# Designing a nanobody against an HPF/RaiA family protein

The target is an HPF/RaiA family ribosome-associated protein from a Saprospiraceae bacterium.

Target sequence: MMTVSIQSVHFDADQKLLNYIESKVQSLSRLLKGHKIHARIVLRLEKVSRIQDKIVEIIVDLPKKTCIAKSINKSFDKALAEALGSLKMQARKHMDKLQNE

The site combines a strand (target M2 to Q7), a loop (A13 and D14) and a helix face (Q15, L18, I21, E22, V25 and Q26). The binder is a 124-residue nanobody that meets it mainly through CDR2 and CDR3.

Starting nanobody: QVQLVESGGGLVQAGGSLRLSCAASRRTLSSYVVAWFRQAPGKEREFVAKISKSGILVTYGDSVKGRFTISRDKGKNTVYLQMDSLKPEDTAVYYCAATTGGFTGSRPSEFDYWGQGTQVTVSS

Backbone model:
Amino acid sequence: MMTVSIQSVHFDADQKLLNYIESKVQSLSRLLKGHKIHARIVLRLEKVSRIQDKIVEIIVDLPKKTCIAKSINKSFDKALAEALGSLKMQARKHMDKLQNE
Amino acid sequence: QVQLVESGGGLVQAGGSLRLSCAASRRTLSSYVVAWFRQAPGKEREFVAKISKSGILVTYGDSVKGRFTISRDKGKNTVYLQMDSLKPEDTAVYYCAATTGGFTGSRPSEFDYWGQGTQVTVSS
């Protein structure tokens, strides 16, 4: 069973964003079915750029590997989708390696 | 209306573990965000952990992160708080709280229903 801990750094994520995160992480749960995993998602607002200031970082501890993906975009929705896509690729490659040795 | 009942409290030595349970009388908790709070003597209630209605999202207070785990059973009738690596400063009355609202708040005012609490005492 997968759980996802959420941390919003110096702001409060609204319910719409939290609902979106919850729905999107289901694809990670399906990819890693049969394994107990815990994911951490860190949401940040940083004014490095006027346009792209929404940061999402996803950390997942798999057997023998910690996968990390981080993305910045103009919305948390897009940053999450990008980071999650990257994370799923890393996780799939690692899980395939473990199954094949 | 829902009445929450906590169980699993007790006396344990430092470094030990306890598992608390929270259930609603006559109802499931499937439509509720559920949280654990604790209150030590002379202190305000402190947020410990919360879990979303689906059981997927969780949030922890900084003082318990990495040591405590909140979860639901598959039927969503019961919410658990697994407490590992217990310290004397974890000594408190632990309260289960629930709301039909969102997963956004960690303050006691965000929660509509409360249990009577269960005592956890960690001896050195």

Residues are numbered sequentially along each chain, not by an antibody scheme. All structures and binding outcomes here are computed predictions, and none comes from an assay. Each variant is built on and compared with the template, the best design so far. Substitutions always refer to the binder.

## V58->A and G102->F

Problem: V58 in CDR2 forms backbone hydrogen bonds with target V4 and I6 and rests against S5. G102 in CDR3 grazes target Q15. What is the predicted effect of V58->A with G102->F on binding?

Solution: Negative, and strongly so. No reliable pose emerges, and the template stays. Alanine may cover too little of the strand, or phenylalanine may crowd the helix.

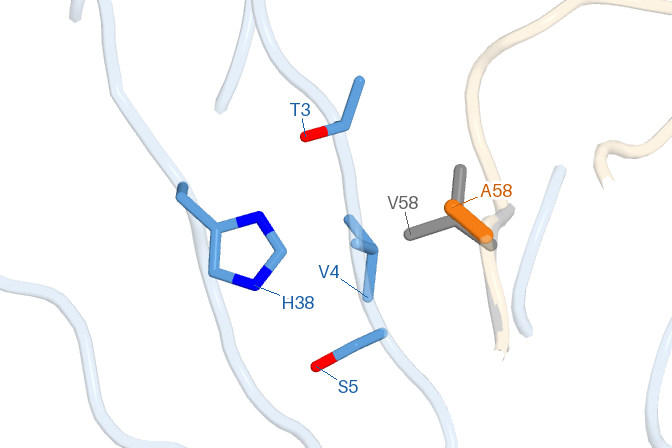
V58->A beside target T3, V4, S5 and H38, with the old side chain gray, the new one orange and target residues blue. Throughout, dashed lines are the polar contacts of just the one model drawn; only those that persist from model to model count as bonds in the text.

## S54->T

Problem: S54 in CDR2 hydrogen-bonds to target E22. Sort S54->T into one of three predicted bins: stronger binder, weaker binder or no change.

Solution: No change to speak of, so S54 stays. Threonine keeps the hydrogen bond and adds some packing against E22. The hydroxyl they share is probably what matters to this carboxylate.

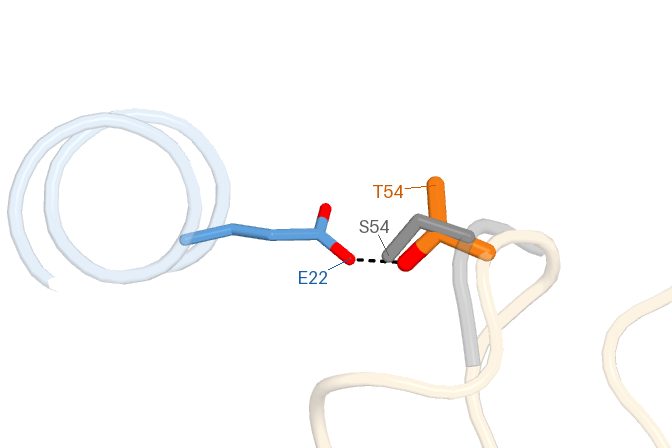
S54->T beside target E22.

## G102->Y and F103->L

Problem: In CDR3, G102 skims target Q15, while F103 bonds to Q15 through its backbone and leans on L18. How does G102->Y with F103->L change predicted affinity?

Solution: It probably lowers it sharply, and neither substitution is kept. The complex cannot be modelled with confidence. Losing the ring over L18 could be responsible, as could adding one beside Q15.

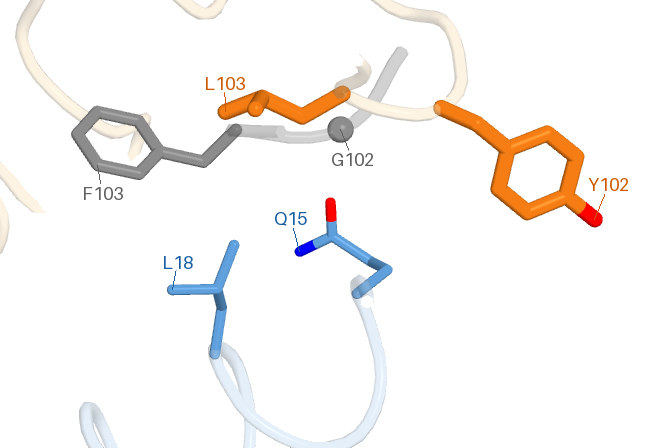
G102->Y and F103->L near target Q15 and L18.

## V58->L and T59->I

Problem: V58 pairs with the target strand, and its CDR2 neighbor T59 only brushes target I6. What does V58->L with T59->I do to predicted binding?

Solution: Positive, and this variant becomes the template. L58 keeps both backbone pairings and now lies across target T3, V4 and S5, while I59 still only brushes I6. Leucine's longer reach is a plausible reason, though either substitution could contribute.

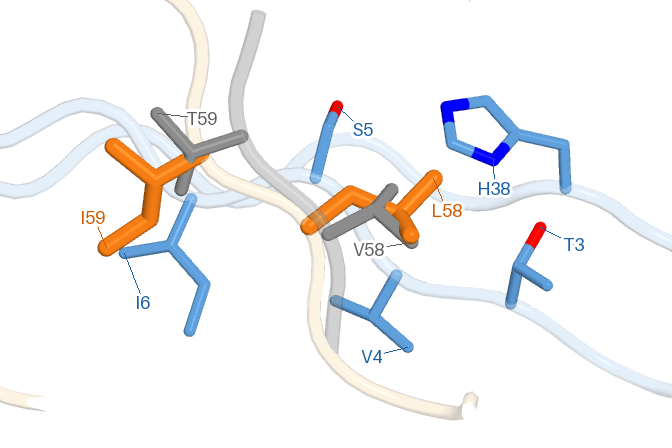
V58->L and T59->I along target T3 to I6.

## L58->T

Problem: L58 covers target T3, V4 and S5. Is L58->T predicted to give a stronger binder, a weaker binder or no change?

Solution: A weaker binder, so L58 stays. T58 keeps the strand pairing and hydrogen-bonds to the backbone of target V4, and binder L57 picks up contact with V4. Leucine's packing is lost, however, and these gains apparently cannot replace it.

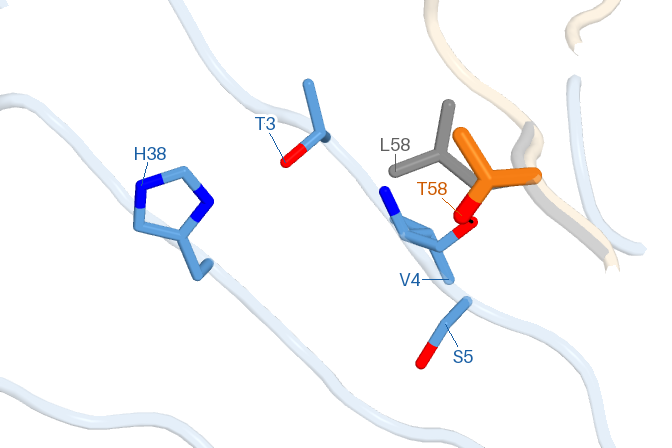
L58->T beside target T3, V4, S5 and H38.

## L57->F and T104->N

Problem: L57 in CDR2 nestles among target I6, L18 and E22. T104 in CDR3 touches target D14 and Q15, with a backbone hydrogen bond to Q15. How does L57->F with T104->N change predicted affinity?

Solution: It probably falls steeply, and the template stands. No dependable pose is found. A ring may not fit between strand and helix, but asparagine could also disturb CDR3.

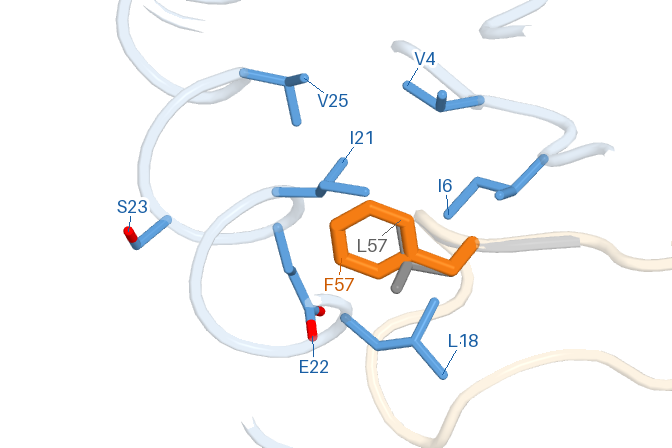
L57->F among target V4, I6, L18, I21 and E22.

## S54->T and L58->Y

Problem: S54 bonds to target E22, and L58 lies along target T3 to S5. What is the predicted effect of S54->T with L58->Y?

Solution: Negative, by a wide margin, so both are dropped. The pose becomes uncertain. Since S54->T alone was neutral on the starting design, the bulky tyrosine is the likelier cause.

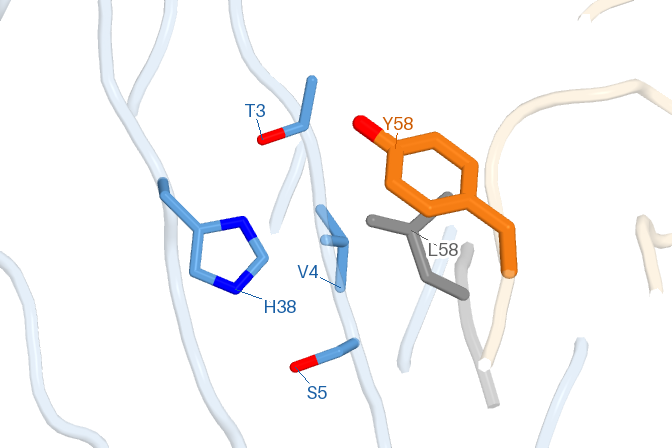
L58->Y beside target T3, V4, S5 and H38.

## T104->S

Problem: T104 sits against target D14 and Q15, its backbone bonded to Q15. Which predicted bin fits T104->S: stronger binder, weaker binder or no change?

Solution: Stronger binder, and S104 joins the template. Serine makes the same contacts, so they do not explain the gain. Shedding a methyl group may let the loop settle more comfortably.

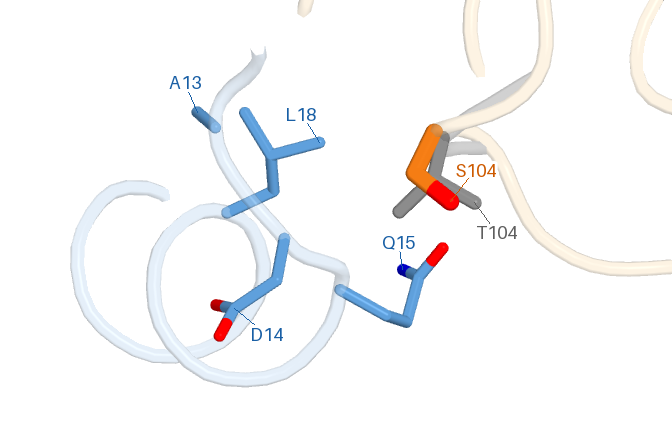
T104->S near target A13, D14, Q15 and L18.

## S52->T and G102->K

Problem: S52 in CDR2 has only glancing contact with target E22, as G102 has with Q15. How does S52->T with G102->K change predicted affinity?

Solution: It probably lowers it greatly, and the template is unchanged. No convincing pose results. A branched side chain might crowd CDR2, or lysine's charge might be poorly accommodated near Q15.

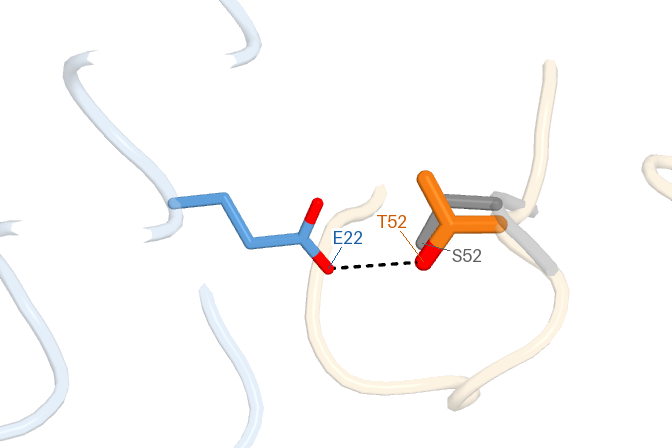
S52->T beside target E22.

## I56->W and I59->W

Problem: I56 in CDR2 pairs its backbone with target V4 and presses on E22, while I59 grazes target I6. How does I56->W with I59->W affect predicted binding?

Solution: Negatively, and by a lot, so both isoleucines stay. The nanobody cannot be placed reliably. Two large rings may be more than this short paired segment can hold.

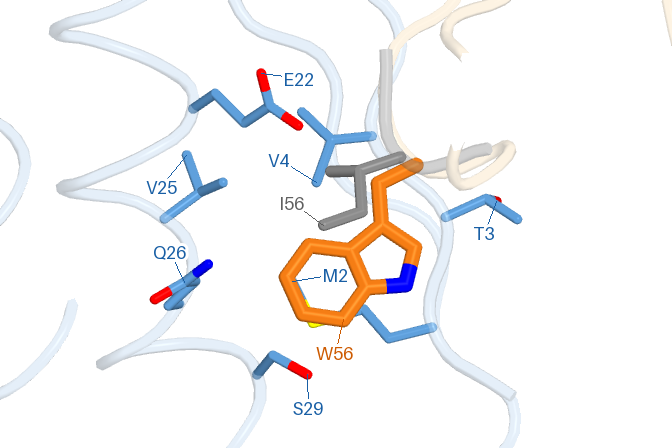
I56->W near target V4, E22, V25 and Q26.

## G102->L and E110->A

Problem: G102 scarcely reaches target Q15, and E110, also in CDR3, has no lasting target contact. Sort G102->L with E110->A by prediction: stronger binder, weaker binder or no change.

Solution: Stronger binder, and both enter the template. L102 rests on Q15, binder F103 regains contact with target L18, and A110 makes no steady contact. Leucine may supply useful nonpolar cover for the glutamine, but an indirect benefit from removing the charge at 110 is also possible.

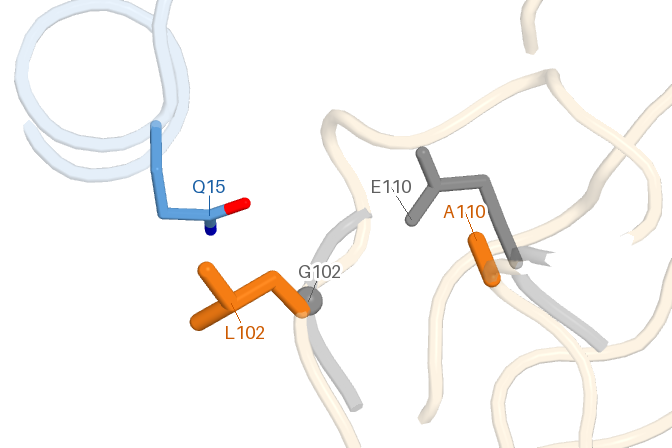
G102->L and E110->A, with target Q15.

## S52->T and S104->N

Problem: S52 lies at the fringe of target E22. In the current template, S104 touches target Q15 and hydrogen-bonds to it through both backbone and side chain. How does S52->T with S104->N change predicted affinity?

Solution: It probably drops a long way, so both serines remain. There is no trustworthy pose. Either position may have little spare room, but neither substitution is tested alone.

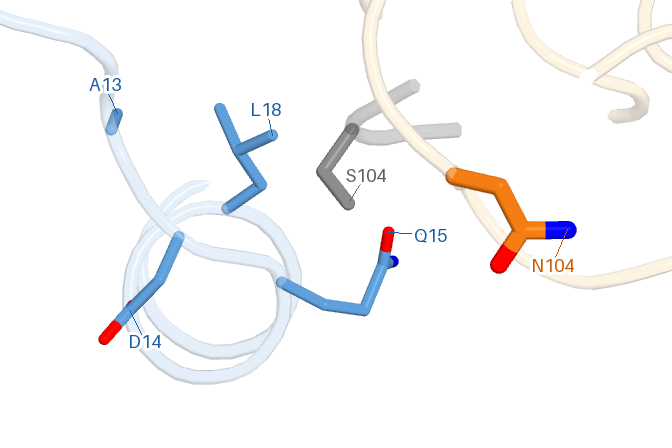
S104->N near target A13, D14, Q15 and L18.

## I59->F and L102->G

Problem: I59 lightly touches target I6 and L18, and L102 rests on target Q15. What is the predicted effect of I59->F with L102->G?

Solution: Negative, and heavily so, leaving the template in place. F59 sits more fully against I6 and L18, while G102 nearly loses touch with Q15. The lost cover on Q15 may outweigh the new packing, or the ring itself may strain the fit.

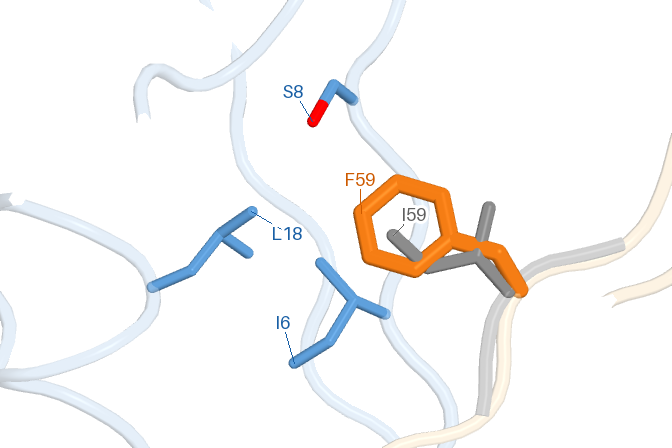
I59->F near target I6, S8 and L18.

## L57->F

Problem: L57 bridges target I6 on the strand and L18 and E22 on the helix. On its own, is L57->F predicted to make a stronger binder, a weaker binder or no change?

Solution: A much weaker binder, so L57 stays. No reliable pose is found. The space probably suits leucine but not a broad, rigid ring. This substitution could also account for the earlier result with T104->N.

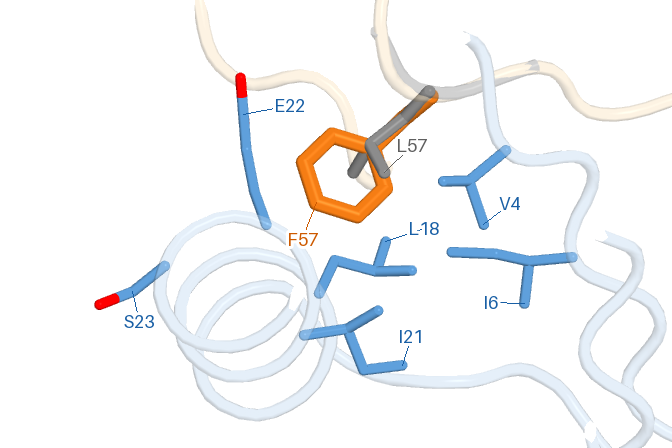
L57->F among target V4, I6, L18, I21 and E22.

## L58->Y and L102->V

Problem: L58 spans target T3 to S5, and L102 covers target Q15. How does L58->Y with L102->V change predicted affinity?

Solution: It probably lowers it severely, and both leucines are retained. The pose is again uncertain. Both variants carrying Y58 behave this way, which casts suspicion on tyrosine, though the shorter valine may also matter.

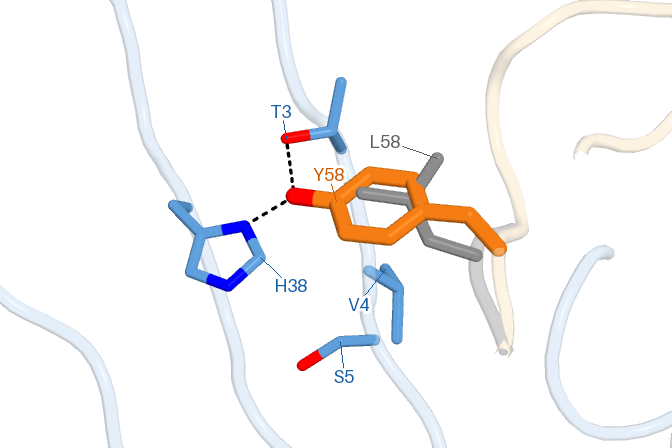
L58->Y beside target T3, V4, S5 and H38.

## G55->L and I59->V

Problem: G55 in CDR2 just reaches target T3, and I59 skims target I6 and L18. What is the predicted effect of G55->L with I59->V?

Solution: Negative, to a large degree, and the template holds. No credible pose appears. Glycine may permit a turn that leucine resists, although trimming I59 cannot be ruled out as the cause.

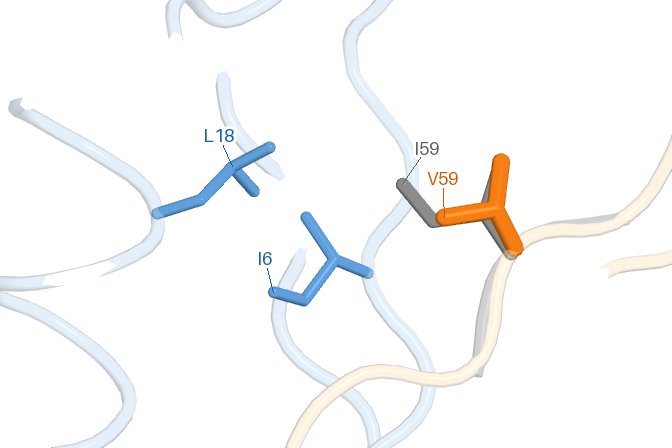
I59->V near target I6 and L18.

## I59->T and L102->Y

Problem: I59 borders target I6 and L18, while L102 lies on target Q15. Choose a predicted bin for I59->T with L102->Y: stronger binder, weaker binder or no change.

Solution: A far weaker binder, so neither is adopted. T59 grazes only I6. Y102 still lies on Q15, but binder F103 loses its contact with target L18. Both observations suggest that leaving this hydrophobic residue exposed is costly.

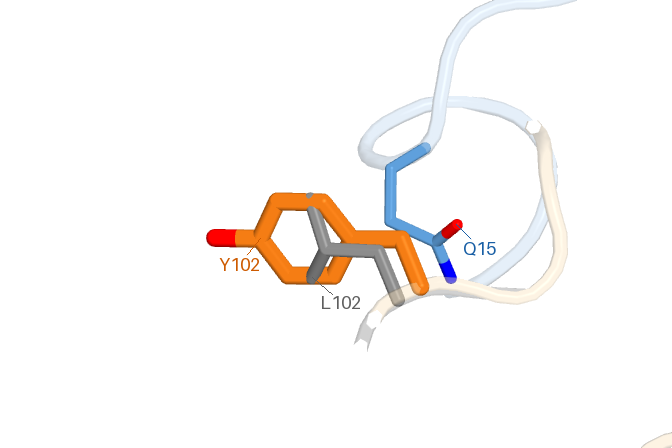
L102->Y beside target Q15.

## S31->N

Problem: S31 in CDR1 makes no consistent contact with the target. How does S31->N change predicted affinity?

Solution: It probably leaves it about the same, and S31 stays. N31 makes no consistent contact either, as might be expected for a polar swap away from the interface.

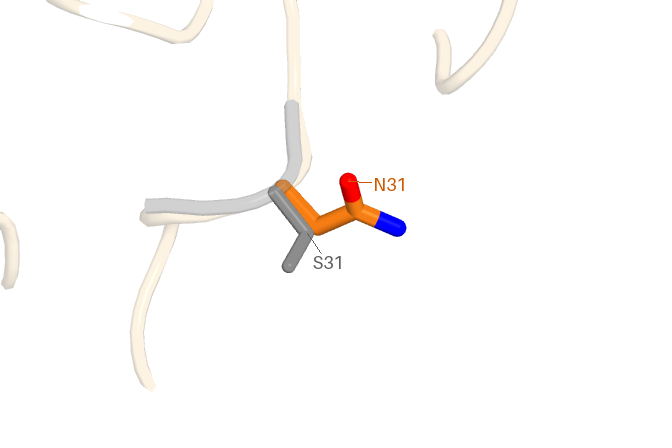
S31->N, with no target residue close enough to be drawn.

## What this target asks of a binder

The best design carries V58->L, T59->I, G102->L, T104->S and E110->A. It is predicted to bind far better than the starting nanobody, with a confidently modelled interface.

Final nanobody: QVQLVESGGGLVQAGGSLRLSCAASRRTLSSYVVAWFRQAPGKEREFVAKISKSGILLIYGDSVKGRFTISRDKGKNTVYLQMDSLKPEDTAVYYCAATTGLFSGSRPSAFDYWGQGTQVTVSS

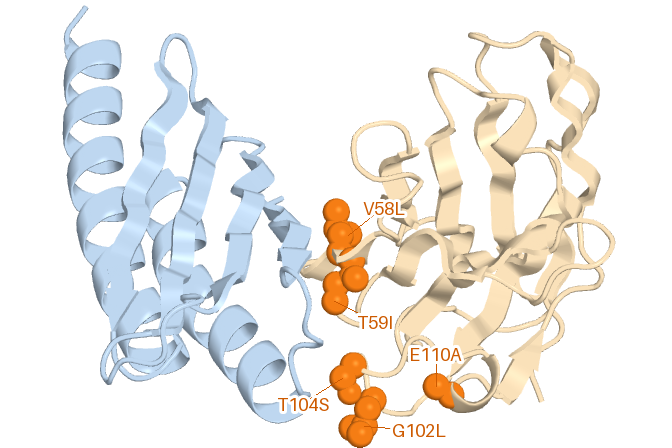
The final complex, with the target pale blue, the binder pale orange and side chains that differ from the start as orange spheres.

The predictions favor a CDR2 that pairs with the target strand, through the backbones of binder I56 and L58, and presents medium-sized aliphatic side chains. L57 fits among target I6, L18 and E22, and L58 covers T3 to S5. Serine or threonine at binder position 54 supplies a hydroxyl to target E22. Framework K65, never varied, hydrogen-bonds to target Q7.

In CDR3, they favor surrounding target Q15 with the nonpolar L102, the backbone of F103 and the small hydroxyl side chain of S104, while F103 also covers target L18. Support for L102, like that for I59 and A110, comes only from paired substitutions.

The clearest things to avoid are phenylalanine at binder position 57 and threonine in place of L58. With less certainty, the predictions also discourage new aromatic rings at 56, 58, 59 and 102, and larger side chains at 52, 55 and 104.